Some protein surfaces offer a binder one obvious handle, such as a deep greasy pocket or a strong patch of charge. This one offers a mixture. Tryptophan, proline, isoleucine and leucine side chains sit among several arginines and a lysine, with only an occasional acid. A binder that is all grease wastes the charges, and one that is all charge leaves the oily surface uncovered. The question is which side chain belongs where.

The target is an ATP-dependent DNA helicase from an unclassified Synechococcus, and the stretch used here may be only one domain of it. The binder is a nanobody, a single antibody domain that usually makes contact through three loops, CDR1, CDR2 and CDR3. Everything below, structures and outcomes alike, is computed; nothing has been measured in a lab.

Target sequence: MMDRVLRQLANWPMSKVDLSRGLGQKTVSGQLNKVIRLLLADGSIGYTIPAKPRSRLQRYRLTDKGRGAVRQRRNMDASREETP

Starting nanobody: QVQLQESGGGLVQAGGSLRLSCAASGSISSGDILGWYRQAPGKQRELVAVIVSGETDYADSVKGRFTISRDNAKNTVYLQMDSLRPEDTAVYYCNALLSRRYSGEYWGQGTQVTVSS

Predicted structure:
């Protein structure tokens, strides 16, 4: 789940509802909440509105650390995928 | 790179109004997060207002007095400030979090607003 959350945020900032929908979930799950907390604590994602954490407009974004992780993962996947 | 340029600051008496403008040098999408922050001398920078996809949110201290808006055709965001109080005195900064071609967080240089009693 953590990798899928990071990959979605590589496109643009997303709310919890957006992330839940992108994971194929009907509602925000407890597992998604835990993953978001871990990624915030790790510094891989951040708030888009850090001055108001509970803003109804709050979305999550990749930090530089998170972008690096996604790019490194894509490079590894691209080098393992061989085309005819 | 995108540059943000604030204008419209100045000296105003309490109860007065000002309108701040923030012009962006590049294209801004509706999903980009645009906001106004302010910093009074000796205090931390604080959120004033934010706009995303036509929806707005405000700091409690300015709710009902300030209005954030944007003009997509002009790549400009505005802060209408009414019923100004001396405690609104601060440097006001435009902030943009862009997610597409010019991805990243951008800040303007700031514009001084001074409200005299």
């Amino acid at each position: 789940m953590m990798d899928r959350v990071l990959r979605q945020l590589a496109n643009w900032p997303m709310s919890k509802v957006d992330l839940s929908r992108g994971l194929g979930q009907k509602t925000v799950s407890g597992q998604l909440n835990k993953v978001i907390r871990l990624l915030l604590a790790d510094g891989s994602i951040g708030y888009t509105i850090p001055a108001k954490p509970r803003s109804r407009l709050q979305r999550y974004r990749l930090t530089d650390k998170g972008r690096g992780a996604v790019r490194q993962r894509r490079n590894m996947d691209a080098s393992r995928e061989e085309t005819p | 790179q995108v540059q943000l340029q604030e204008s419209g600051g100045g000296l105003v008496q309490a109860g007065g109004s000002l309108r701040l403008s923030c012009a962006a040098s590049g294209s801004i999408s509706s999903g980009d997060i645009l906001g106004w922050y302010r910093q009074a001398p000796g205090k931390q920078r604080e959120l004033v207002a934010v706009i995303v996809s036509g929806e707005t949110d405000y700091a409690d201290s300015v709710k009902g007095r300030f209005t954030i808006s944007r003009d997509n055709a002009k790549n400009t965001v505005y802060l209408q400030m009414d019923s100004l109080r001396p405690e609104d005195t601060a440097v006001y900064y435009c902030n943009a979090l862009l997610s597409r071609r010019y991805s990243g967080e951008y800040w303007g240089q700031g514009t001084q607003v001074t409200v005299s009693s």

Residues are numbered sequentially along each chain. On the target, the site includes W12 and P13, the run from Y47 to K52, the stretch from S55 to L57, and R59 to D64 with R67 beyond. The starting nanobody has no confidently modelled placement on this surface, so its contacts cannot be described. It is the first reference.

The first variant carries S53R and D57L in CDR2, plus L97Y and S99I in CDR3. It is less likely to bind than the reference, by the model. It has no reliable placement either, so no contacts explain the drop. One plausible factor is charge: D57L removes an acid from a binder facing a target surface rich in arginine and lysine. The starting design remains the reference.

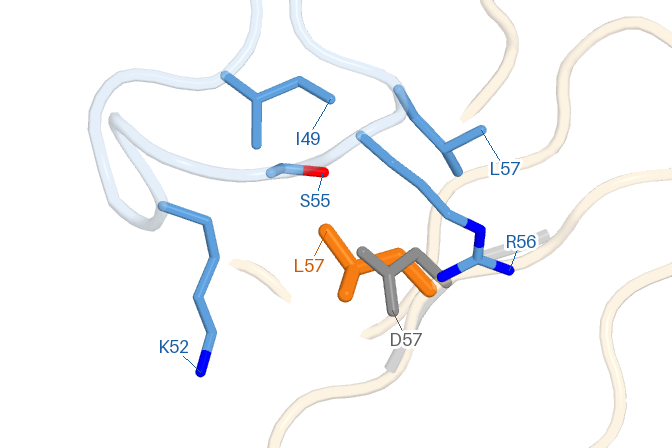
Close-up of D57L, with the old side chain in gray, the new one in orange and target residues I49, K52, S55, R56 and L57 in blue. Here and below, any dashes link polar atoms that lie close in one sampled model; the discussion ignores those that don't recur across predictions.

The next variant combines I33S in CDR1 with V52I, E55Y and D57W in CDR2. Predicted binding is reduced, and the reference stays put. Again there is no trustworthy pose to compare. The two aromatic replacements, E55Y and D57W, add bulk but take away two negative charges, which may be a poor trade beside so many basic target residues.

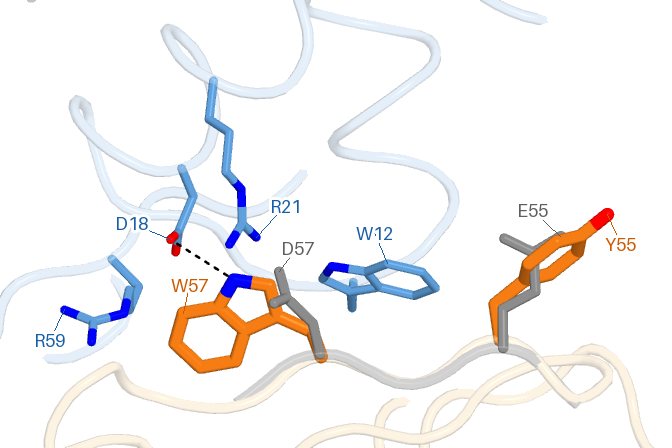
Close-up of D57W and E55Y, with the old binder laid onto the new pose and target residues W12, D18, R21 and R59 drawn.

D57Q and Y58N, neighbours in CDR2, come next. The model rates this variant less likely to bind, so the starting design is still the one to beat. Glutamine is polar like aspartate but carries no charge, and asparagine lacks tyrosine's aromatic ring. Either loss could matter; without a confident interface, the two can't be separated.

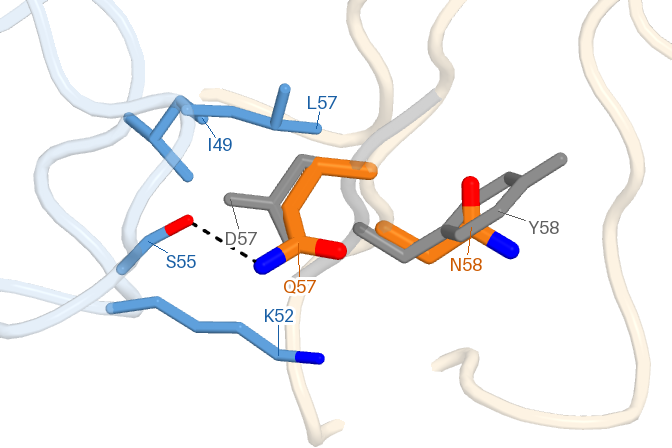
Close-up of D57Q and Y58N, with the old binder laid onto the new pose and target residues I49, K52, S55 and L57 drawn.

Another CDR2 pair leaves D57 alone: E55Y and Y58W. Predicted binding falls here too, and the reference is unchanged. Tryptophan keeps an aromatic ring at position 58, so the loss of the acid at 55 may be the more telling change, but that is a guess made without visible contacts.

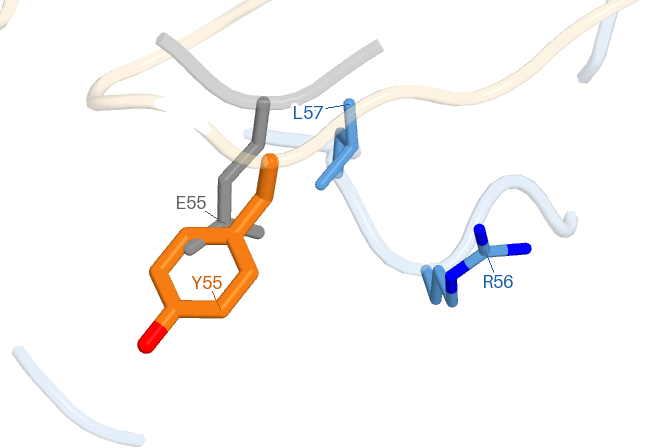
Close-up of E55Y, with target residues R56 and L57 drawn.

D57N in CDR2 is now paired with R100D in CDR3. This variant is also predicted to be a weaker binder than the reference, which carries on. Asparagine is close to aspartate in size, but neutral. R100D, however, adds an acid elsewhere, so a simple count of charges does not account for the result, and no contacts are available to settle it.

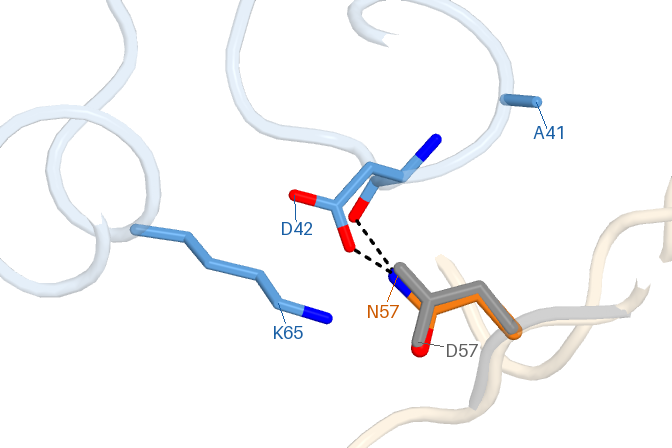
Close-up of D57N, with the old binder laid onto the new pose and target residues A41, D42 and K65 drawn.

The next variant joins D57Y in CDR2 to L97G in CDR3. By the model, it is less likely to bind, and the starting design stays as the reference. Tyrosine gives up the negative charge at 57, while glycine strips position 97 of its greasy side chain. Both are reasonable suspects, and the unplaced model favors neither.

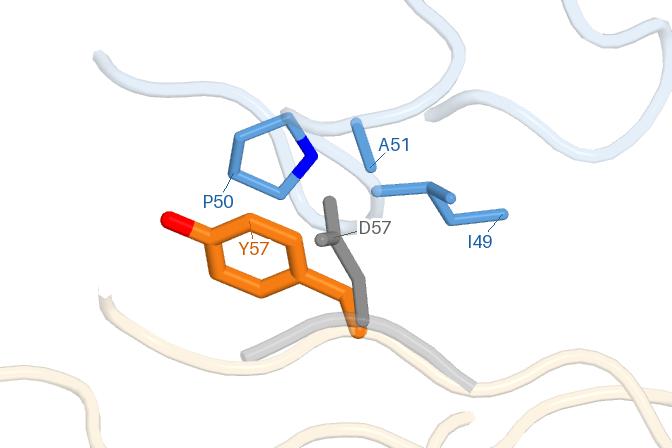
Close-up of D57Y, with the old binder laid onto the new pose and target residues I49, P50 and A51 drawn.

D57Y returns, this time with Y58Q beside it in CDR2. Predicted binding is reduced, leaving the reference as it was. The pair in effect moves the aromatic ring one position along and loses the acid, so the total of aromatic residues is kept while the charge is not. That fits a need for the acid, though it doesn't prove one.

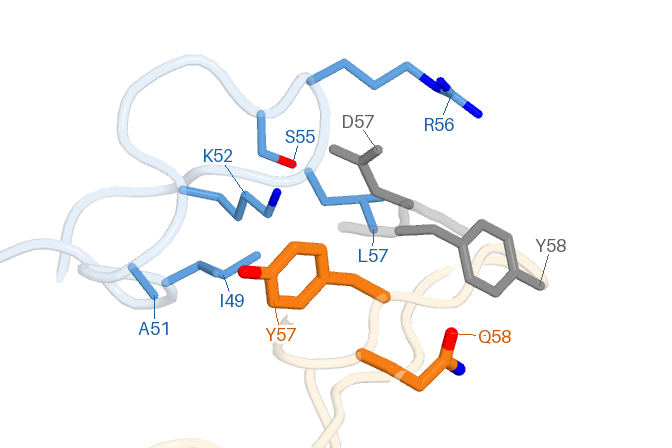
Close-up of D57Y and Y58Q, with target residues I49, A51, K52, S55, R56 and L57 drawn.

A broader variant has I33V in CDR1 and V50L, S53H and Y58R in CDR2. It does worse than the reference in the predictions and is set aside. D57 is intact here, so its loss cannot be the cause. Y58R swaps an aromatic residue for a positive charge, which could be repelled by the target's own basic residues, but the contacts remain unknown.

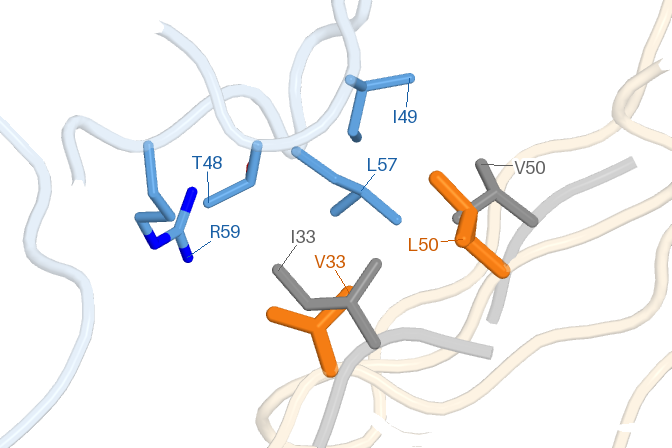
Close-up of I33V and V50L, with target residues T48, I49, L57 and R59 drawn.

Attention moves to CDR3 alone, with S99K and E105Y. This variant is more likely to bind, by the model, and becomes the new reference. It also has a confident placement. K99 rests against the target's W12, and the side chain of Y105 hydrogen bonds to the backbone of T48 while its ring lies against R61. A likely reason is that both new side chains are long enough to reach the surface and pair well with what they meet: a positive charge against an aromatic ring, and an aromatic ring against an arginine.

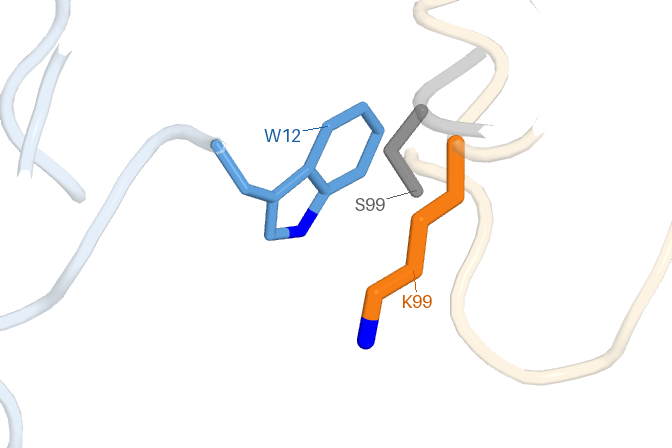
Close-up of S99K, with the old binder laid onto the new pose and target residue W12 drawn.

K99S and Y105D then alter the same two positions. The first restores the original serine; the second places a short acid where the tyrosine was. Predicted binding is reduced, and the confident placement disappears, along with the contacts to W12, T48 and R61. Serine is probably too small to cover W12 as lysine does, and aspartate has no ring to lay against R61, even though its charge would suit an arginine. The reference keeps K99 and Y105.

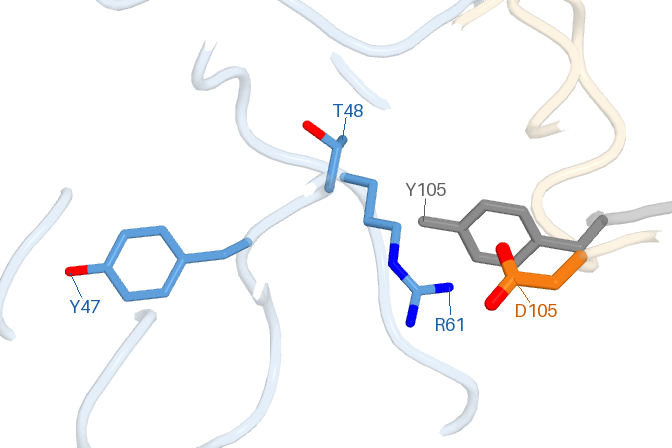
Close-up of Y105D, with target residues Y47, T48 and R61 drawn.

Four mutations follow: I33T in CDR1, V52L in CDR2, and S103T and G104A in CDR3. Predicted binding is greatly improved, and this variant takes over as the reference. Position 33 shifts from W12 to I49. V52 only grazed L57 and R59, whereas L52 sits firmly against both. T103 now touches R67, where S103 had no stable contact, and position 104 has none before or after. The larger side chains at 52 and 103 probably cover more of the target, but the four mutations arrived together and can't be ranked.

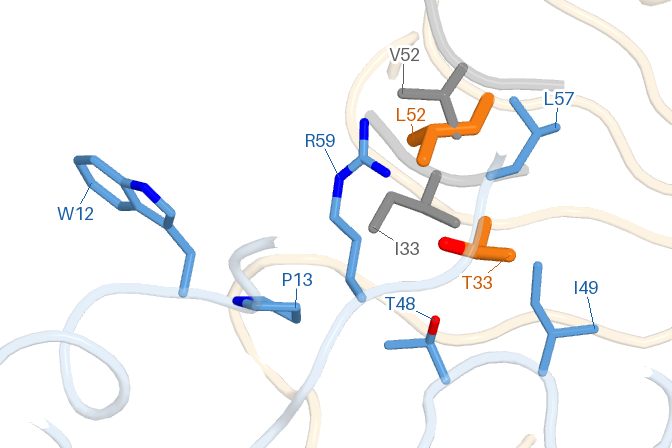
Close-up of I33T and V52L, with target residues W12, P13, T48, I49, L57 and R59 drawn.

The next variant brings T33L in CDR1, I51M and L52N in CDR2, and R100P in CDR3. It is far less likely to bind, by the model, so the reference holds. L33 does gain T48 while keeping I49, and M51 has the same faint contact with L57 as I51. But N52 loses R59 and merely skims L57, and P100 trades R100's contact with W12 for weak touches on N11 and R67. Elsewhere, K99 leaves W12 and E55 gives up its salt bridge with R56 for contact with L57; a new hydrogen bond from the backbone of R101 to R67 does not make up for it. One likely contributor is the polar, shorter asparagine, a poor stand-in for leucine against L57.

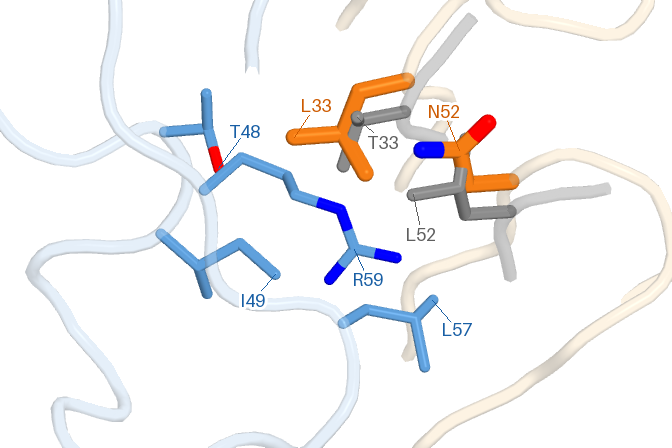
Close-up of T33L and L52N, with target residues T48, I49, L57 and R59 drawn.

T33P in CDR1, V50I and I51M in CDR2, and R100K in CDR3 are tried together. Predicted binding drops sharply and the reference is kept. In that reference, T33 touches I49, V50 covers I49 and L57, I51 brushes L57 and R100 lies against W12. The variant has no confident placement, so all of these are lost from view. Since V50I and R100K are conservative swaps, the size of the fall is not easily explained, and the contacts cannot say which mutation matters.

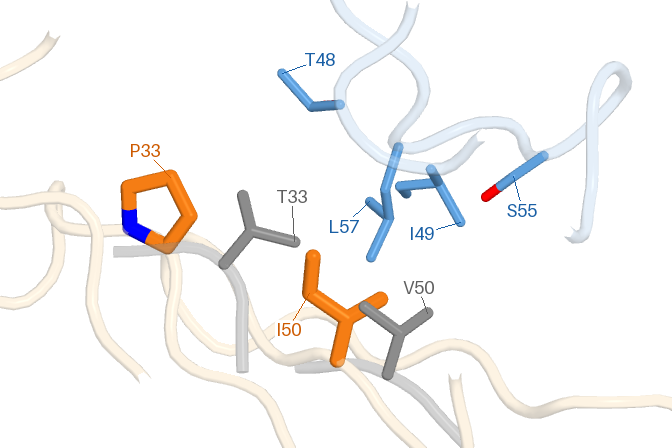
Close-up of V50I and T33P, with target residues T48, I49, S55 and L57 drawn.

Two subtle changes come next, L34I in CDR1 and L97V in CDR3. Predicted binding is improved, and the reference moves to this variant. Position 34 has no stable target contact either way, and V97 still sits against T48 as L97 did. The differences lie around them: T33 now reaches T48, Y37 meets A51, and the side chain of Y105 hydrogen bonds to R61. V50 loses L57 and D57 no longer packs against K52, but the binder's K63 also moves away from K52. Easing that repulsion between like charges may help, though the contacts give only a partial account.

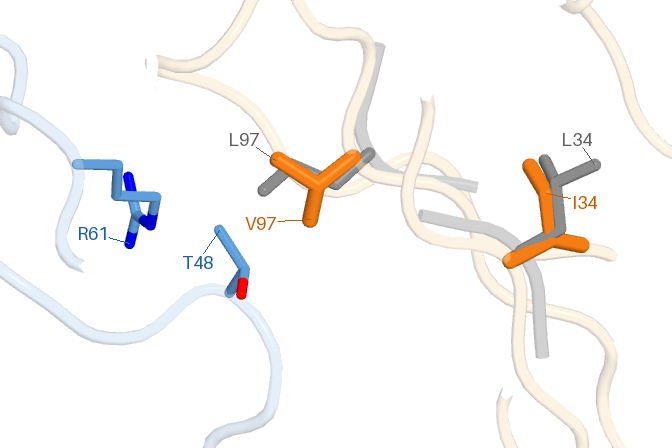
Close-up of L97V and L34I, with target residues T48 and R61 drawn.

Y102L and T103I replace two neighbours in CDR3. The model makes this variant far less likely to bind, and the reference survives. Y102 had been covering A10, W12, P13 and L62, with its side chain hydrogen bonded to the backbone of A10; L102 keeps only a hydrogen bond from its own backbone to R61. T103 had touched T63, D64 and R67, with a side-chain hydrogen bond to D64 and a backbone one to R61; I103 just grazes R67. T33 also loses T48. Leucine and isoleucine have no polar side-chain group, which probably explains part of the damage.

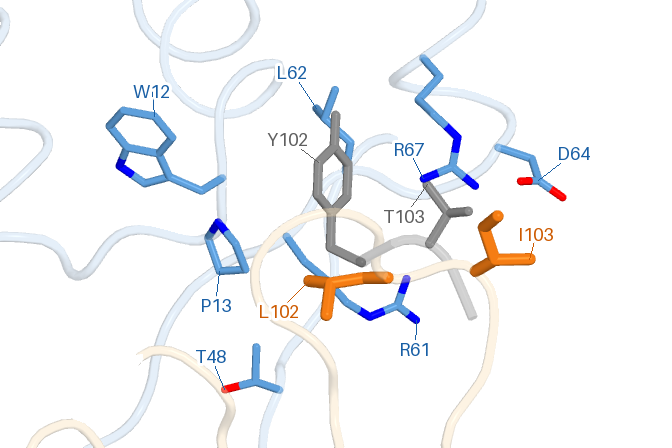
Close-up of Y102L and T103I, with target residues W12, P13, T48, R61, L62, D64 and R67 drawn.

K99R and Y102F make a gentler CDR3 pair. Predicted binding is nonetheless reduced, and the reference stands. R99 still covers W12, as K99 did. F102 keeps A10 and L62 and adds R67, but loses W12, P13 and its backbone hydrogen bond to R61. Its backbone now bonds with that of A10, while the side-chain bond made by tyrosine is gone. R101 gains hydrogen bonds to N11, and T103 gains P13 but gives up T63 and its bond to D64; T33 leaves T48. The missing hydroxyl of phenylalanine is a likely part of the cost.

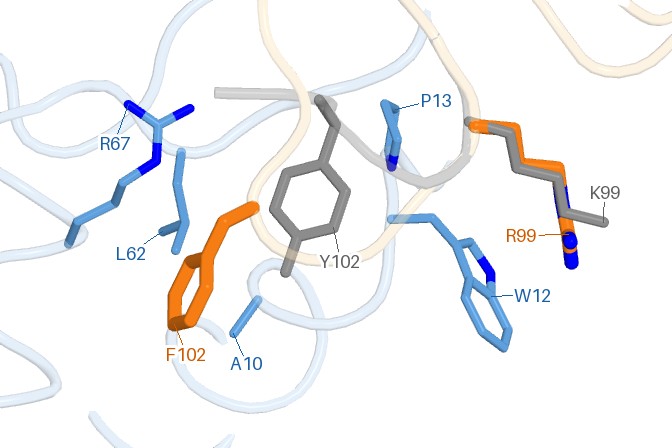
Close-up of Y102F and K99R, with the old binder laid onto the new pose and target residues A10, W12, P13, L62 and R67 drawn.

The best design overall is therefore the one that carries S99K, E105Y, I33T, V52L, S103T, G104A, L34I and L97V. It is predicted to be a far better binder than the starting nanobody, with a confidently modelled interface.

Final nanobody: QVQLQESGGGLVQAGGSLRLSCAASGSISSGDTIGWYRQAPGKQRELVAVILSGETDYADSVKGRFTISRDNAKNTVYLQMDSLRPEDTAVYYCNAVLKRRYTAYYWGQGTQVTVSS

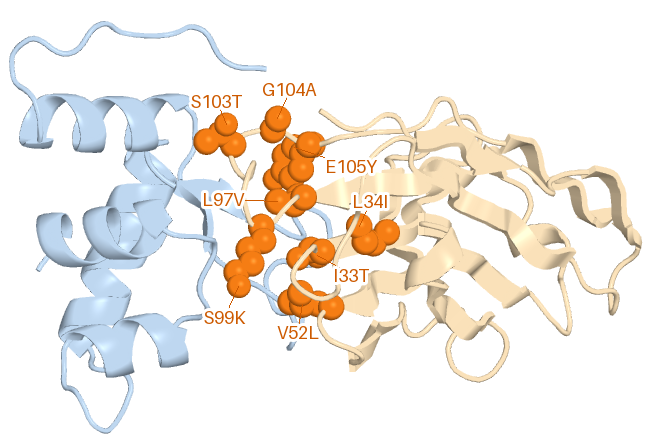
The whole final complex, with the target in pale blue, the binder in pale orange and the side chains that differ from the start shown as orange spheres.

What does this target want from a binder? The predictions favor a CDR3 that combines reach, aromatic rings and polar groups. Position 102 is best as tyrosine, which covers A10, W12, P13 and L62 and also hydrogen bonds to the backbone of A10; both leucine and phenylalanine did worse there, each alongside another mutation. Position 103 suits threonine, small enough to fit beside T63 and R67 and polar enough to bond with D64. Position 105 favors tyrosine, which meets P50 and R61 and hydrogen bonds to R61 and the backbone of Y47. At 99, a long, positively charged side chain covers W12: arginine keeps that contact too, but was tested only with Y102F.

CDR2 needs acids and grease in their proper places. In the final model, E55 forms a salt bridge with R56, and D57 forms one with K52, hydrogen bonds to S55 and packs against L57. Every replacement of either acid lowered predicted binding, always in company and before a confident pose existed, so the advice to keep them is well supported but not isolated. L52 lies against R59 and V50 against I49, which favors nonpolar side chains at both, and asparagine at 52 looks unwise. Y58 is also best left alone, although its modelled contact with K52 comes from its backbone and does not explain why its side chain should matter.

Around T48 and I49, the predictions favor modest side chains: threonine at 33 and valine at 97. Proline at 33 is a risk, though it too was never tested alone. The broader lesson is to match each neighbour: acids for the lysine and arginine near CDR2, rings and long side chains for W12 and R61, and a hydroxyl wherever a greasy replacement would leave a hydrogen bond unmade.